User: The target is an ASCH domain-containing protein from Porphyromonas: MKITYNGKEHEAYALVMKRENALEILNGTKRVEIRAFTEFYDRMFLDMDIVAKNERDPEHFESPMKKTYCAHFYTMNKKAPWYLDVSIDNIGIASLVEEDIKWLNETYDFHDFDNEWQQFVGKPDDEIPSFYYLGIEKVLQHEGL

The starting design is a 65-residue minibinder: MSKEVEIVKRYVEVLKELIKNSEGQERKIAVVFLKLYSKALKLYDATGGSVSIEEALKIVYSQNN

Structure prediction before any mutation:
């Protein structure tokens, strides 16, 4: 979707969020957003034309990761509407492995998965969950929070 | 064995080689697609082909959380 900030339009990921998580972003205590590795988020964060091309021509594999660096967080609750627009400085994929969780700890002060990766130690790669991360750079604008 | 299954099998083998030869986000993206397509092949094989490889991919997507 498009957002308008300081008289300019920007592409943004449109993402539903709980008010309490948006307040943490606004207060600076939440610096990264996590989204599941699902068909819905794959279509949002990946260029599906590149995904299809990679299947047909895997020797010329290219990253399908999109380069949209704004997010529009909002609520579906029409009785108490709000939104929060942020800049994103990093988007990528991580897994529930020690290295990735420690990197998220150090980079974003993100500790929600500190007790989640241990159950996967020694598991084959296909049994270890993966997820998208969006590094939040700064708050651009908000209303109703 | 259909041409679609052969394409997926080839892609899996290329992804394995890519993982050996890459680092960082490129490697992690390749690992994610390897997981997805490998699980789809296992499901396809387990059904004896009664579920198409395309349907197997959709099923695996719905379970990959």
């Amino acid at each position: 979707m498009k957002i308008t900030y300081n008289g300019k339009e920007h592409e943004a990921y449109a993402l539903v969020m709980k008010r309490e998580n948006a307040l943490e972003i606004l207060n600076g205590t939440k610096r990264v957003e996590i989204r599941a590795f699902t068909e819905f988020y794959d279509r949002m964060f990946l260029d599906m034309d590149i995904v299809a091309k990679n299947e047909r021509d895997p020797e010329h594999f290219e990253s399908p990761m999109k380069k949209t660096y704004c997010a529009h967080f909002y609520t579906m609750n029409k009785k108490a509407p709000w939104y929060l627009d942020v800049s994103i400085d990093n988007i990528g994929i991580a897994s529930l492995v020690e290295e990735d969780i420690k990197w998220l700890n150090e980079t974003y002060d993100f500790h929600d998965f500190d007790n989640e990766w241990q159950q996967f130690v020694g598991k084959p790669d296909d049994e270890i969950p993966s997820f998208y991360y969006l590094g939040i750079e700064k708050v651009l604008q908000h209303e109703g929070l | 064995m259909s041409k679609e299954v052969e394409i997926v099998k080839r892609y899996v083998e290329v992804l394995k080689e890519l993982i050996k030869n890459s680092e960082g986000q490129e490697r992690k993206i390749a690992v994610v697609f390897l997981k997805l397509y490998s699980k789809a092949l296992k499901l396809y094989d387990a059904t004896g082909g009664s579920v198409s490889i395309e349907e197997a991919l959709k099923i695996v997507y719905s379970q990959n959380n």

Where do they meet?

Expert: Binder helix 1 lies against the target's N54, E55 and P58–F61 loop. Helix 2 crosses the target's hydrophobic F37, L46, V51 and I93 and reaches its acidic loop around D126. Helix 3 meets target T38, E39 and D42. All structures and binding effects here come from computation, not experiment.

User: The first variant is V14M+Q25L+V32N+K35L. Binder V14 touches target P58, Q25 hydrogen-bonds to target I93 and Y133, V32 contacts target F37 and I93, and K35 bonds to the target's I128 backbone. Is it predicted to bind less well than the start, our reference?

Expert: Yes, far less well, with no reliable placement. Leucine cannot make Q25's hydrogen bonds, and asparagine puts a polar group against hydrophobic surface; either may contribute.

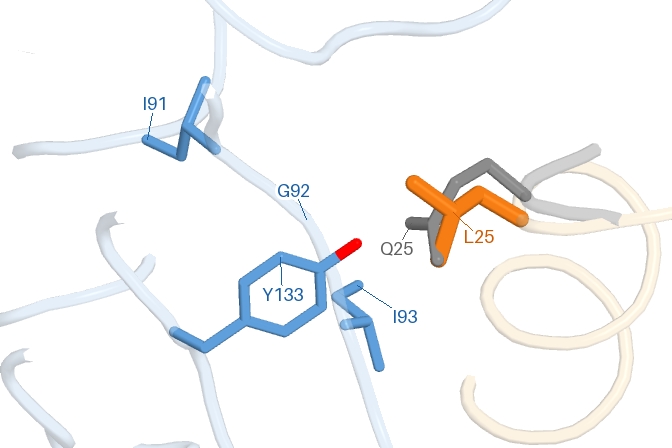
Q25L overlaid on the reference pose near target G92, I93 and Y133, with old side chains gray, new ones orange and target residues blue. These views use one predicted model apiece and draw its polar contacts as dashes; the text goes by what most predictions agree on, which may be fewer bonds.

User: In I7S+K28R+I29V+K35T, I7 starts against target E55, K28 pairs with target D100, I29 touches target F61 and P64, and K35 meets target D126 and I128. How would you classify its predicted effect on affinity?

Expert: Strongly affinity-reducing. R28 and V29 keep those partners, but S7 loses contact, and T35 bonds to the target's D125 backbone instead of I128. The shorter side chains probably fill the interface less well.

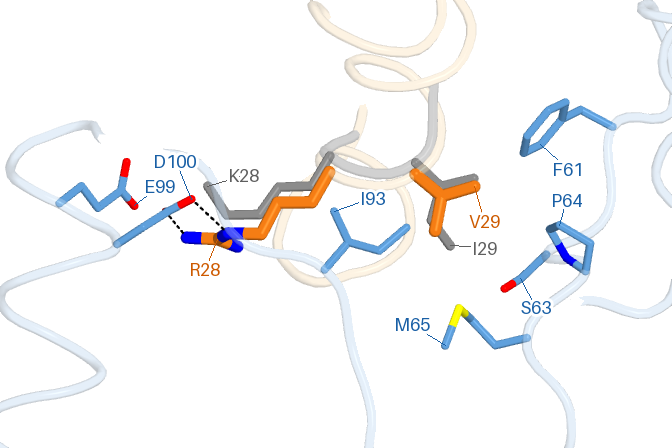
I29V and K28R near target F61, P64, I93 and D100.

User: Consider R10V+Q25Y+Y37W+K39H. R10 forms a salt bridge with target E59, while Q25, Y37 and K39 hydrogen-bond to target Y133, E55 and D126 respectively. Is predicted binding diminished?

Expert: Yes, greatly, and no dependable pose emerges. Removing R10's charge and Y37's hydroxyl plausibly costs polar links to an acidic surface.

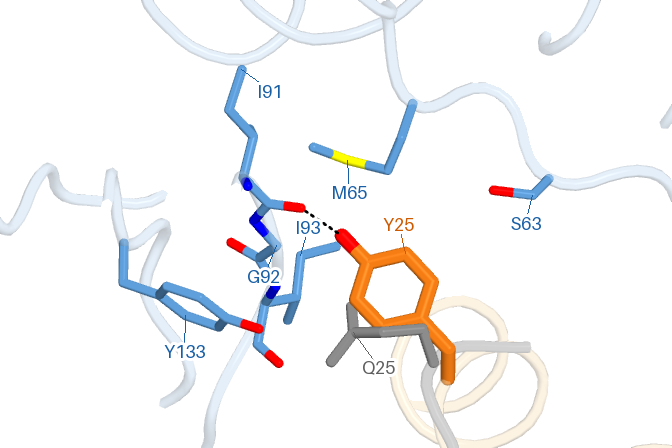
Q25Y near target G92, I93 and Y133.

User: Y11H+L18N+Q25H+Y61K changes Y11 and L18, which both touch target F61, along with Q25 by target I93 and Y61 on target D42. Should it bind less well?

Expert: Yes, much less well in the prediction, which cannot place it confidently. Trading large rings and a leucine for more polar groups may give up too much buried surface.

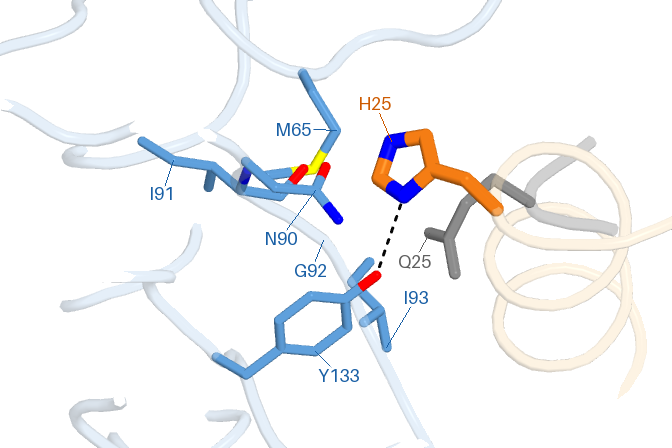
Q25H near target G92, I93 and Y133.

User: Q25I+I29T+F33Y+K42L alters Q25 by target Y133, I29 on target F61, F33 among target L46, V51 and P64, and K42's salt bridge to target D126. Does it enhance, reduce or preserve predicted affinity?

Expert: It reduces it sharply, leaving the pose uncertain. T29 and Y33 bring hydroxyls into hydrophobic surroundings, where they may find no partner, and L42 cannot pair with aspartate.

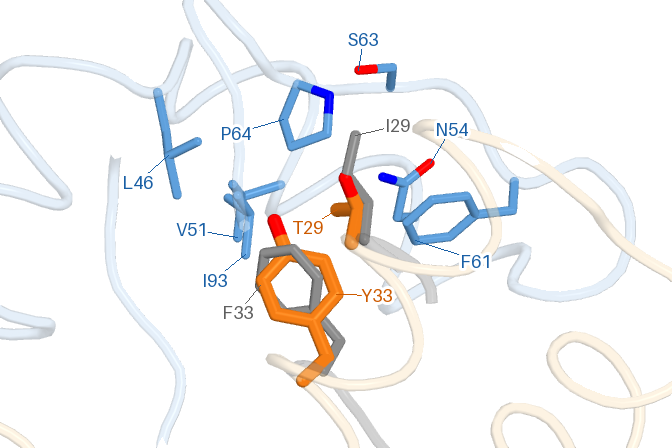
I29T and F33Y near target L46, V51, F61 and P64.

User: Next is K28R+Y37W+Y61F+N64Q. K28, Y37 and Y61 make polar links to target D100, E55 and D42 respectively, and N64 grazes target F37. Is modelled binding diminished?

Expert: Yes, diminished. R28 bonds to target Y133 but loses the salt bridge, W37 loses its hydrogen bond, and F61 drops out of contact. Q64 picks up target F37 and D42, apparently too little to compensate.

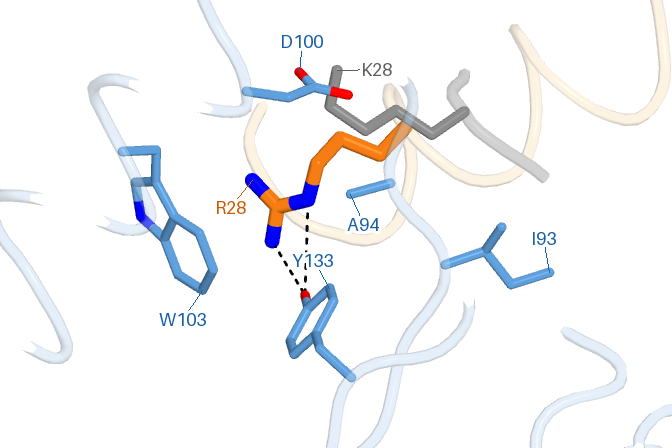
K28R near target A94, D100, W103 and Y133.

User: In A30K+V31K+V32A+L34F, A30 and L34 have no consistent partner, V31 brushes target D125, and V32 sits on target F37 and I93. Is it expected to bind less well?

Expert: No, it is predicted to bind better, and becomes the reference. K30 reaches target F61 and A32 keeps both partners, while K31 and F34 add little direct contact. Binder F33 and L36 now meet target F37, though some contacts with target F61 and P64 fade. The smaller alanine may let helix 2 settle closer, but its contribution is not isolated.

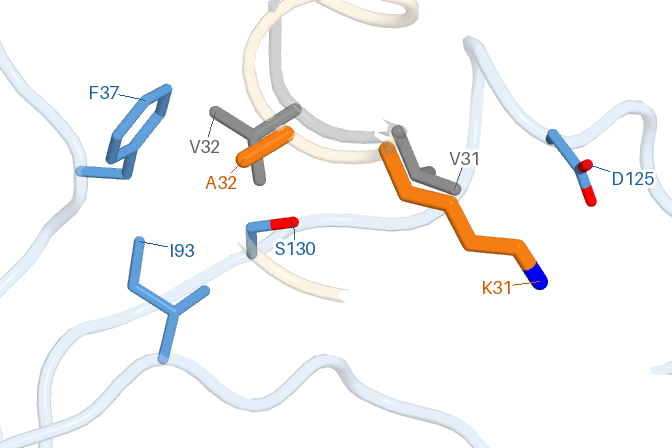
V32A and V31K near target F37, I93 and D125.

User: On that reference, take R10K+L18F+L36V+Y37E. R10 pairs with target E59, L18 skims target P58 and F61, L36 touches target F37, and Y37 bonds to target E55. What is its predicted class?

Expert: Strongly affinity-reducing, without a credible pose. Glutamate at binder position 37 would face target E55, so repulsion is one likely factor.

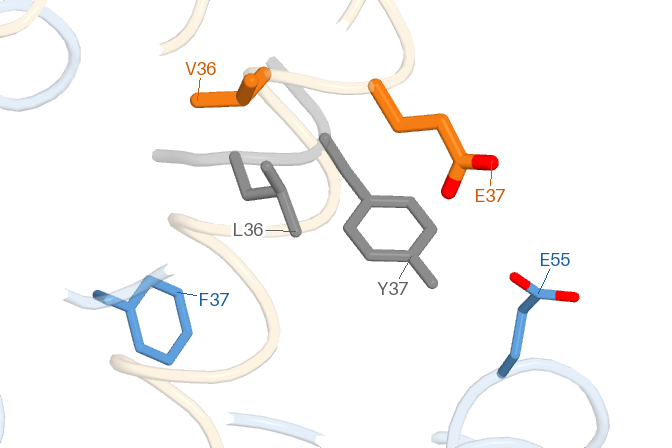
Y37E and L36V overlaid on the reference pose near target F37 and E55.

User: E26F+K28A+F33M+L36M replaces E26, lightly touching target F61 and S63, K28, paired with target D100, and F33 and L36, both on target F37. Is computed binding diminished?

Expert: Yes, severely, and its position is unresolved. Alanine removes the salt bridge, and flexible methionines may fit the hydrophobic patch less snugly.

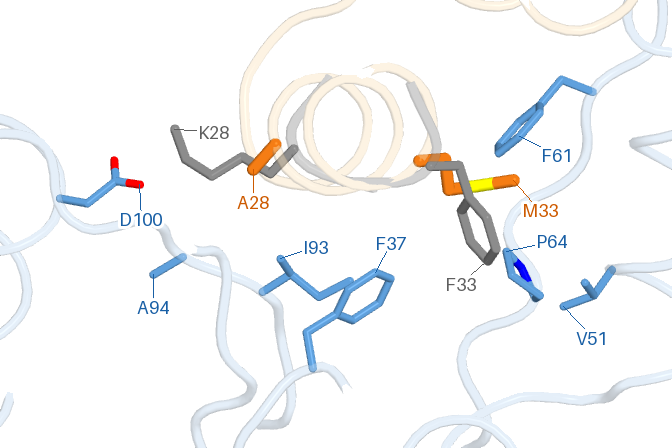
F33M and K28A overlaid on the reference pose near target F37, V51, I93 and D100.

User: For L18F+Q25R+F33Y+K35Y, L18 borders target P58, Q25 bonds to target I93, F33 sits on target F37, L46 and V51, and K35 bonds to target I128 and S130. Should it bind less well?

Expert: Yes, far less well by prediction, with no settled pose. Changes at Q25 and F33 recur among the weaker variants, so this result cannot be pinned on the ring at 35.

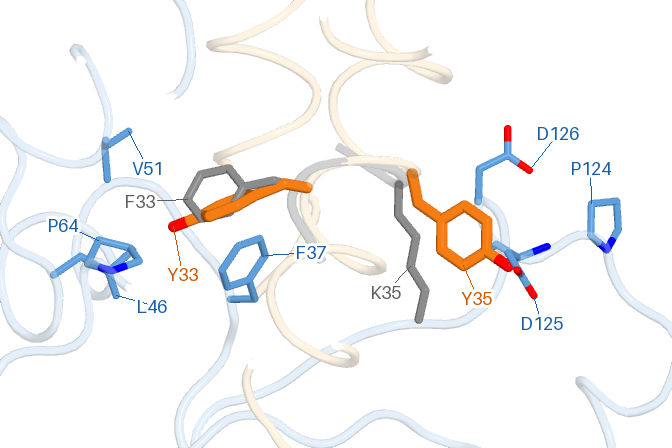
F33Y and K35Y overlaid on the reference pose near target F37, L46, V51 and D126.

User: In R27Y+K30Y+F33L+K39A, R27 has no regular partner, while K30, F33 and K39 touch target F61, F37 and D126 respectively. How is its affinity classified?

Expert: As greatly reduced in the prediction, with no trustworthy placement. Leucine is hydrophobic too, but may underfill the space F33's ring occupies.

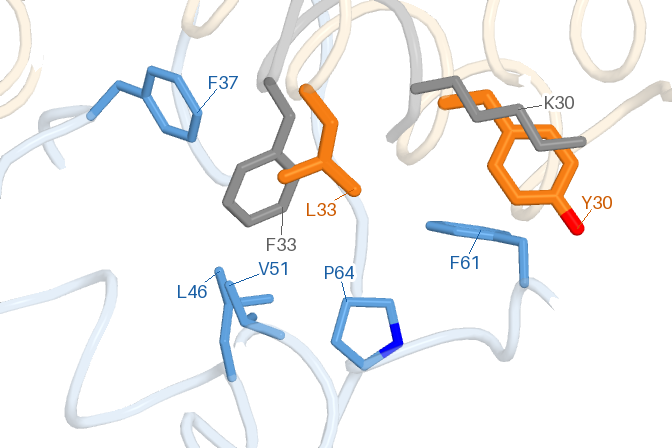
F33L and K30Y near target F37, L46, V51 and F61.

User: R27H+K39N+K42Y+Y61H changes the unpartnered R27, K39 and K42 on target D126, and Y61 on target T38, E39 and D42. Is predicted binding diminished?

Expert: Yes, greatly. H61 keeps those partners and N39 bonds to the target's D126 backbone, but Y42 loses contact, and binder F33 and L36 leave target F37. The lost salt bridge and hydrophobic packing probably outweigh the new polar contacts, including binder K31's with target D125.

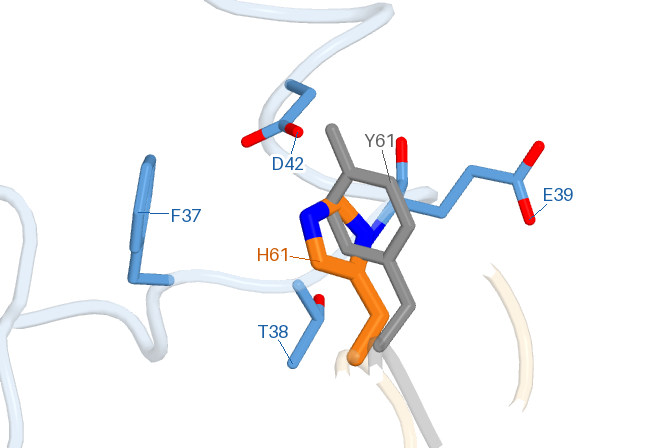
Y61H near target T38, E39 and D42.

User: With R10S+Q25L+K30R+S38N, the original residues meet target E59, I93, F61 and, faintly, D126, in that order. Is it modelled to bind less well?

Expert: Yes, much less well, and no clear pose is predicted. Serine cannot replace R10's salt bridge, nor leucine Q25's hydrogen bonds, which may explain it.

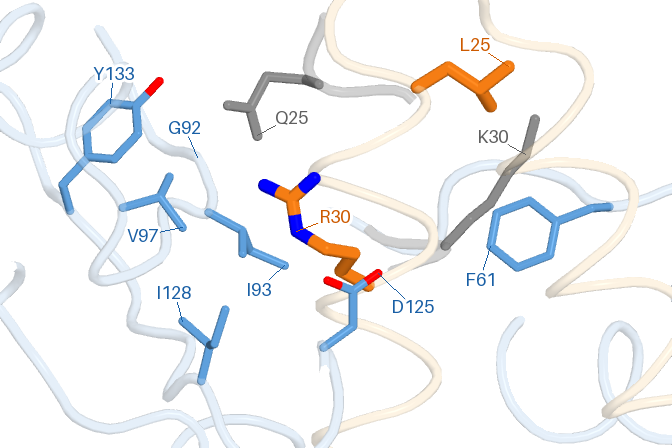
K30R and Q25L overlaid on the reference pose near target F61, G92, I93 and Y133.

User: R10L+Q25V+K28V+Y61N replaces residues making polar links to target E59, Y133, D100 and D42 respectively. Is it predicted to be enhancing, reducing or neutral?

Expert: Strongly reducing, with its placement in doubt. Leucine and valine offer neither charge nor side-chain hydrogen bonds, so anchors on both helix 1 and helix 2 presumably go together.

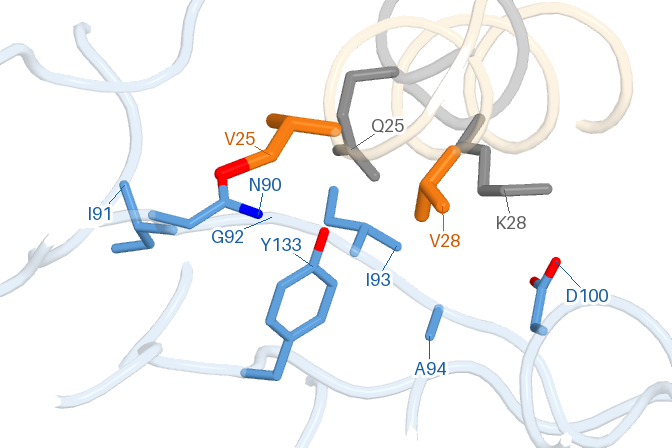
Q25V and K28V near target G92, I93, D100 and Y133.

User: In Y11W+V14Y+K30T+K31L, Y11 and V14 lie against target P58 and its neighbors, K30 touches target F61, and K31 brushes target D125. Is expected binding diminished?

Expert: Yes, by a large margin. W11 reaches target F61, Y14 bonds to the target's P58 backbone, and L31 contacts target D125. However, binder R10 loses its salt bridge, L15 and I29 leave target F61, and T30 hardly reaches it. The bigger rings may displace their neighbors.

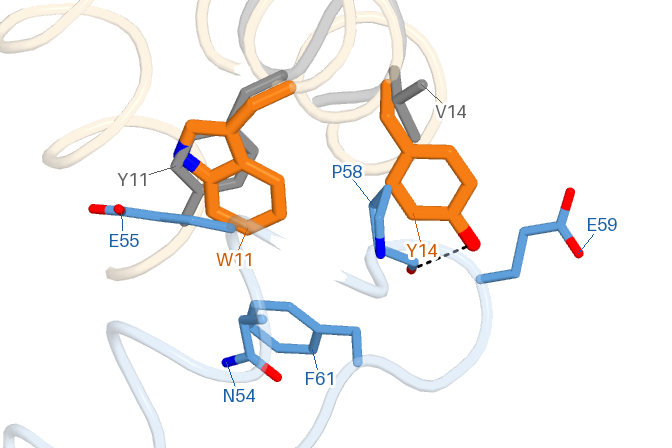
Y11W and V14Y near target E55, P58, E59 and F61.

User: E26F+K28Y+K30E+Y37R changes E26 and K30 beside target F61, K28 on target D100, and Y37 on target E55. Should it bind less well?

Expert: Yes, the prediction is far weaker and yields no convincing pose. Losing both lysines probably suits this acidic site poorly, even with arginine added.

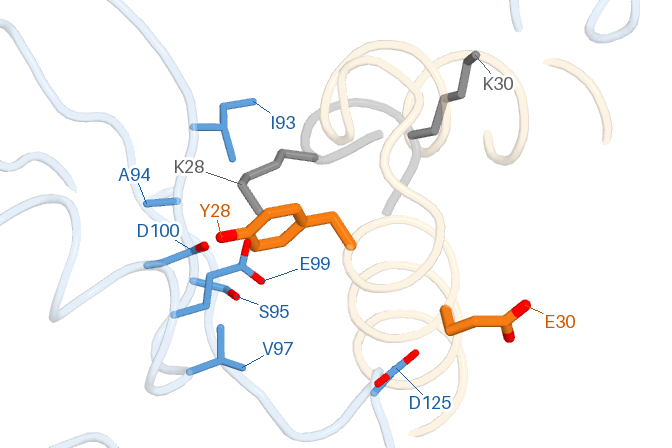
K28Y and K30E overlaid on the reference pose near target I93, E99, D100 and D125.

User: In L18Q+N21T+K35F+K39Q, L18 skims target P58 and F61, N21 has no stable contact, K35 bonds to target I128 and S130, and K39 rests on target D126. How would you classify its predicted effect?

Expert: Affinity-enhancing, so it becomes the reference. Q18 and Q39 hydrogen-bond to the target backbone at P58 and D126 respectively, F35 lies along target D126 through P129, and T21 stays out of contact. Binder K31 now pairs with target D125, which F34 also touches. Broader coverage of this loop plausibly helps, though no single change can take the credit.

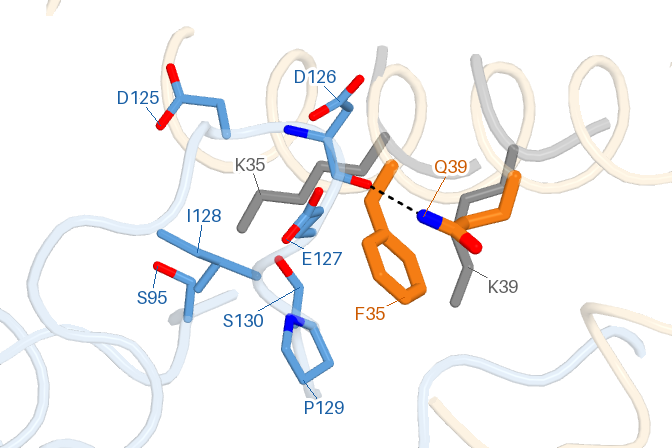
K35F and K39Q near target D126, E127, I128 and P129.

User: Which design is best overall?

Expert: That one, carrying A30K+V31K+V32A+L34F and L18Q+N21T+K35F+K39Q. It has a confidently modelled interface and is predicted to bind far better than the start: MSKEVEIVKRYVEVLKEQIKTSEGQERKIKKAFFFLYSQALKLYDATGGSVSIEEALKIVYSQNN

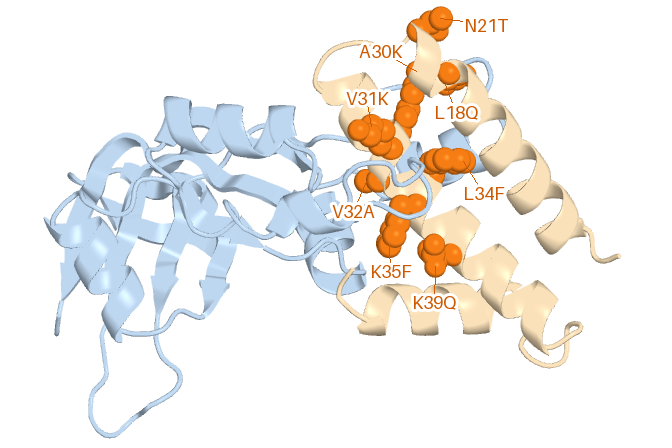
The final complex, target pale blue and binder pale orange, with side chains that differ from the start as orange spheres.

User: What does this target want from a binder?

Expert: The predictions favor a hydrophobic center on helix 2: I29 on target F61, P64 and I93, and a small A32, aromatic F33 and L36 around target F37. Surrounding it, they favor positive R10, K28, K31 and K42 opposite target E59, D100, D125 and D126 respectively. Hydrogen bonds come from glutamines at 18, 25 and 39, and tyrosines at 37 and 61. Binder Y11 and V14 cover target P58, while F34 and F35 cover the target's D125–P129 loop.

They disfavor replacing Q25 or F33, which always accompanies an uncertain pose, as well as removing salt bridges, adding acids to the binding face, or crowding positions 11 and 14. Since changes always come in groups, each preference remains an inference.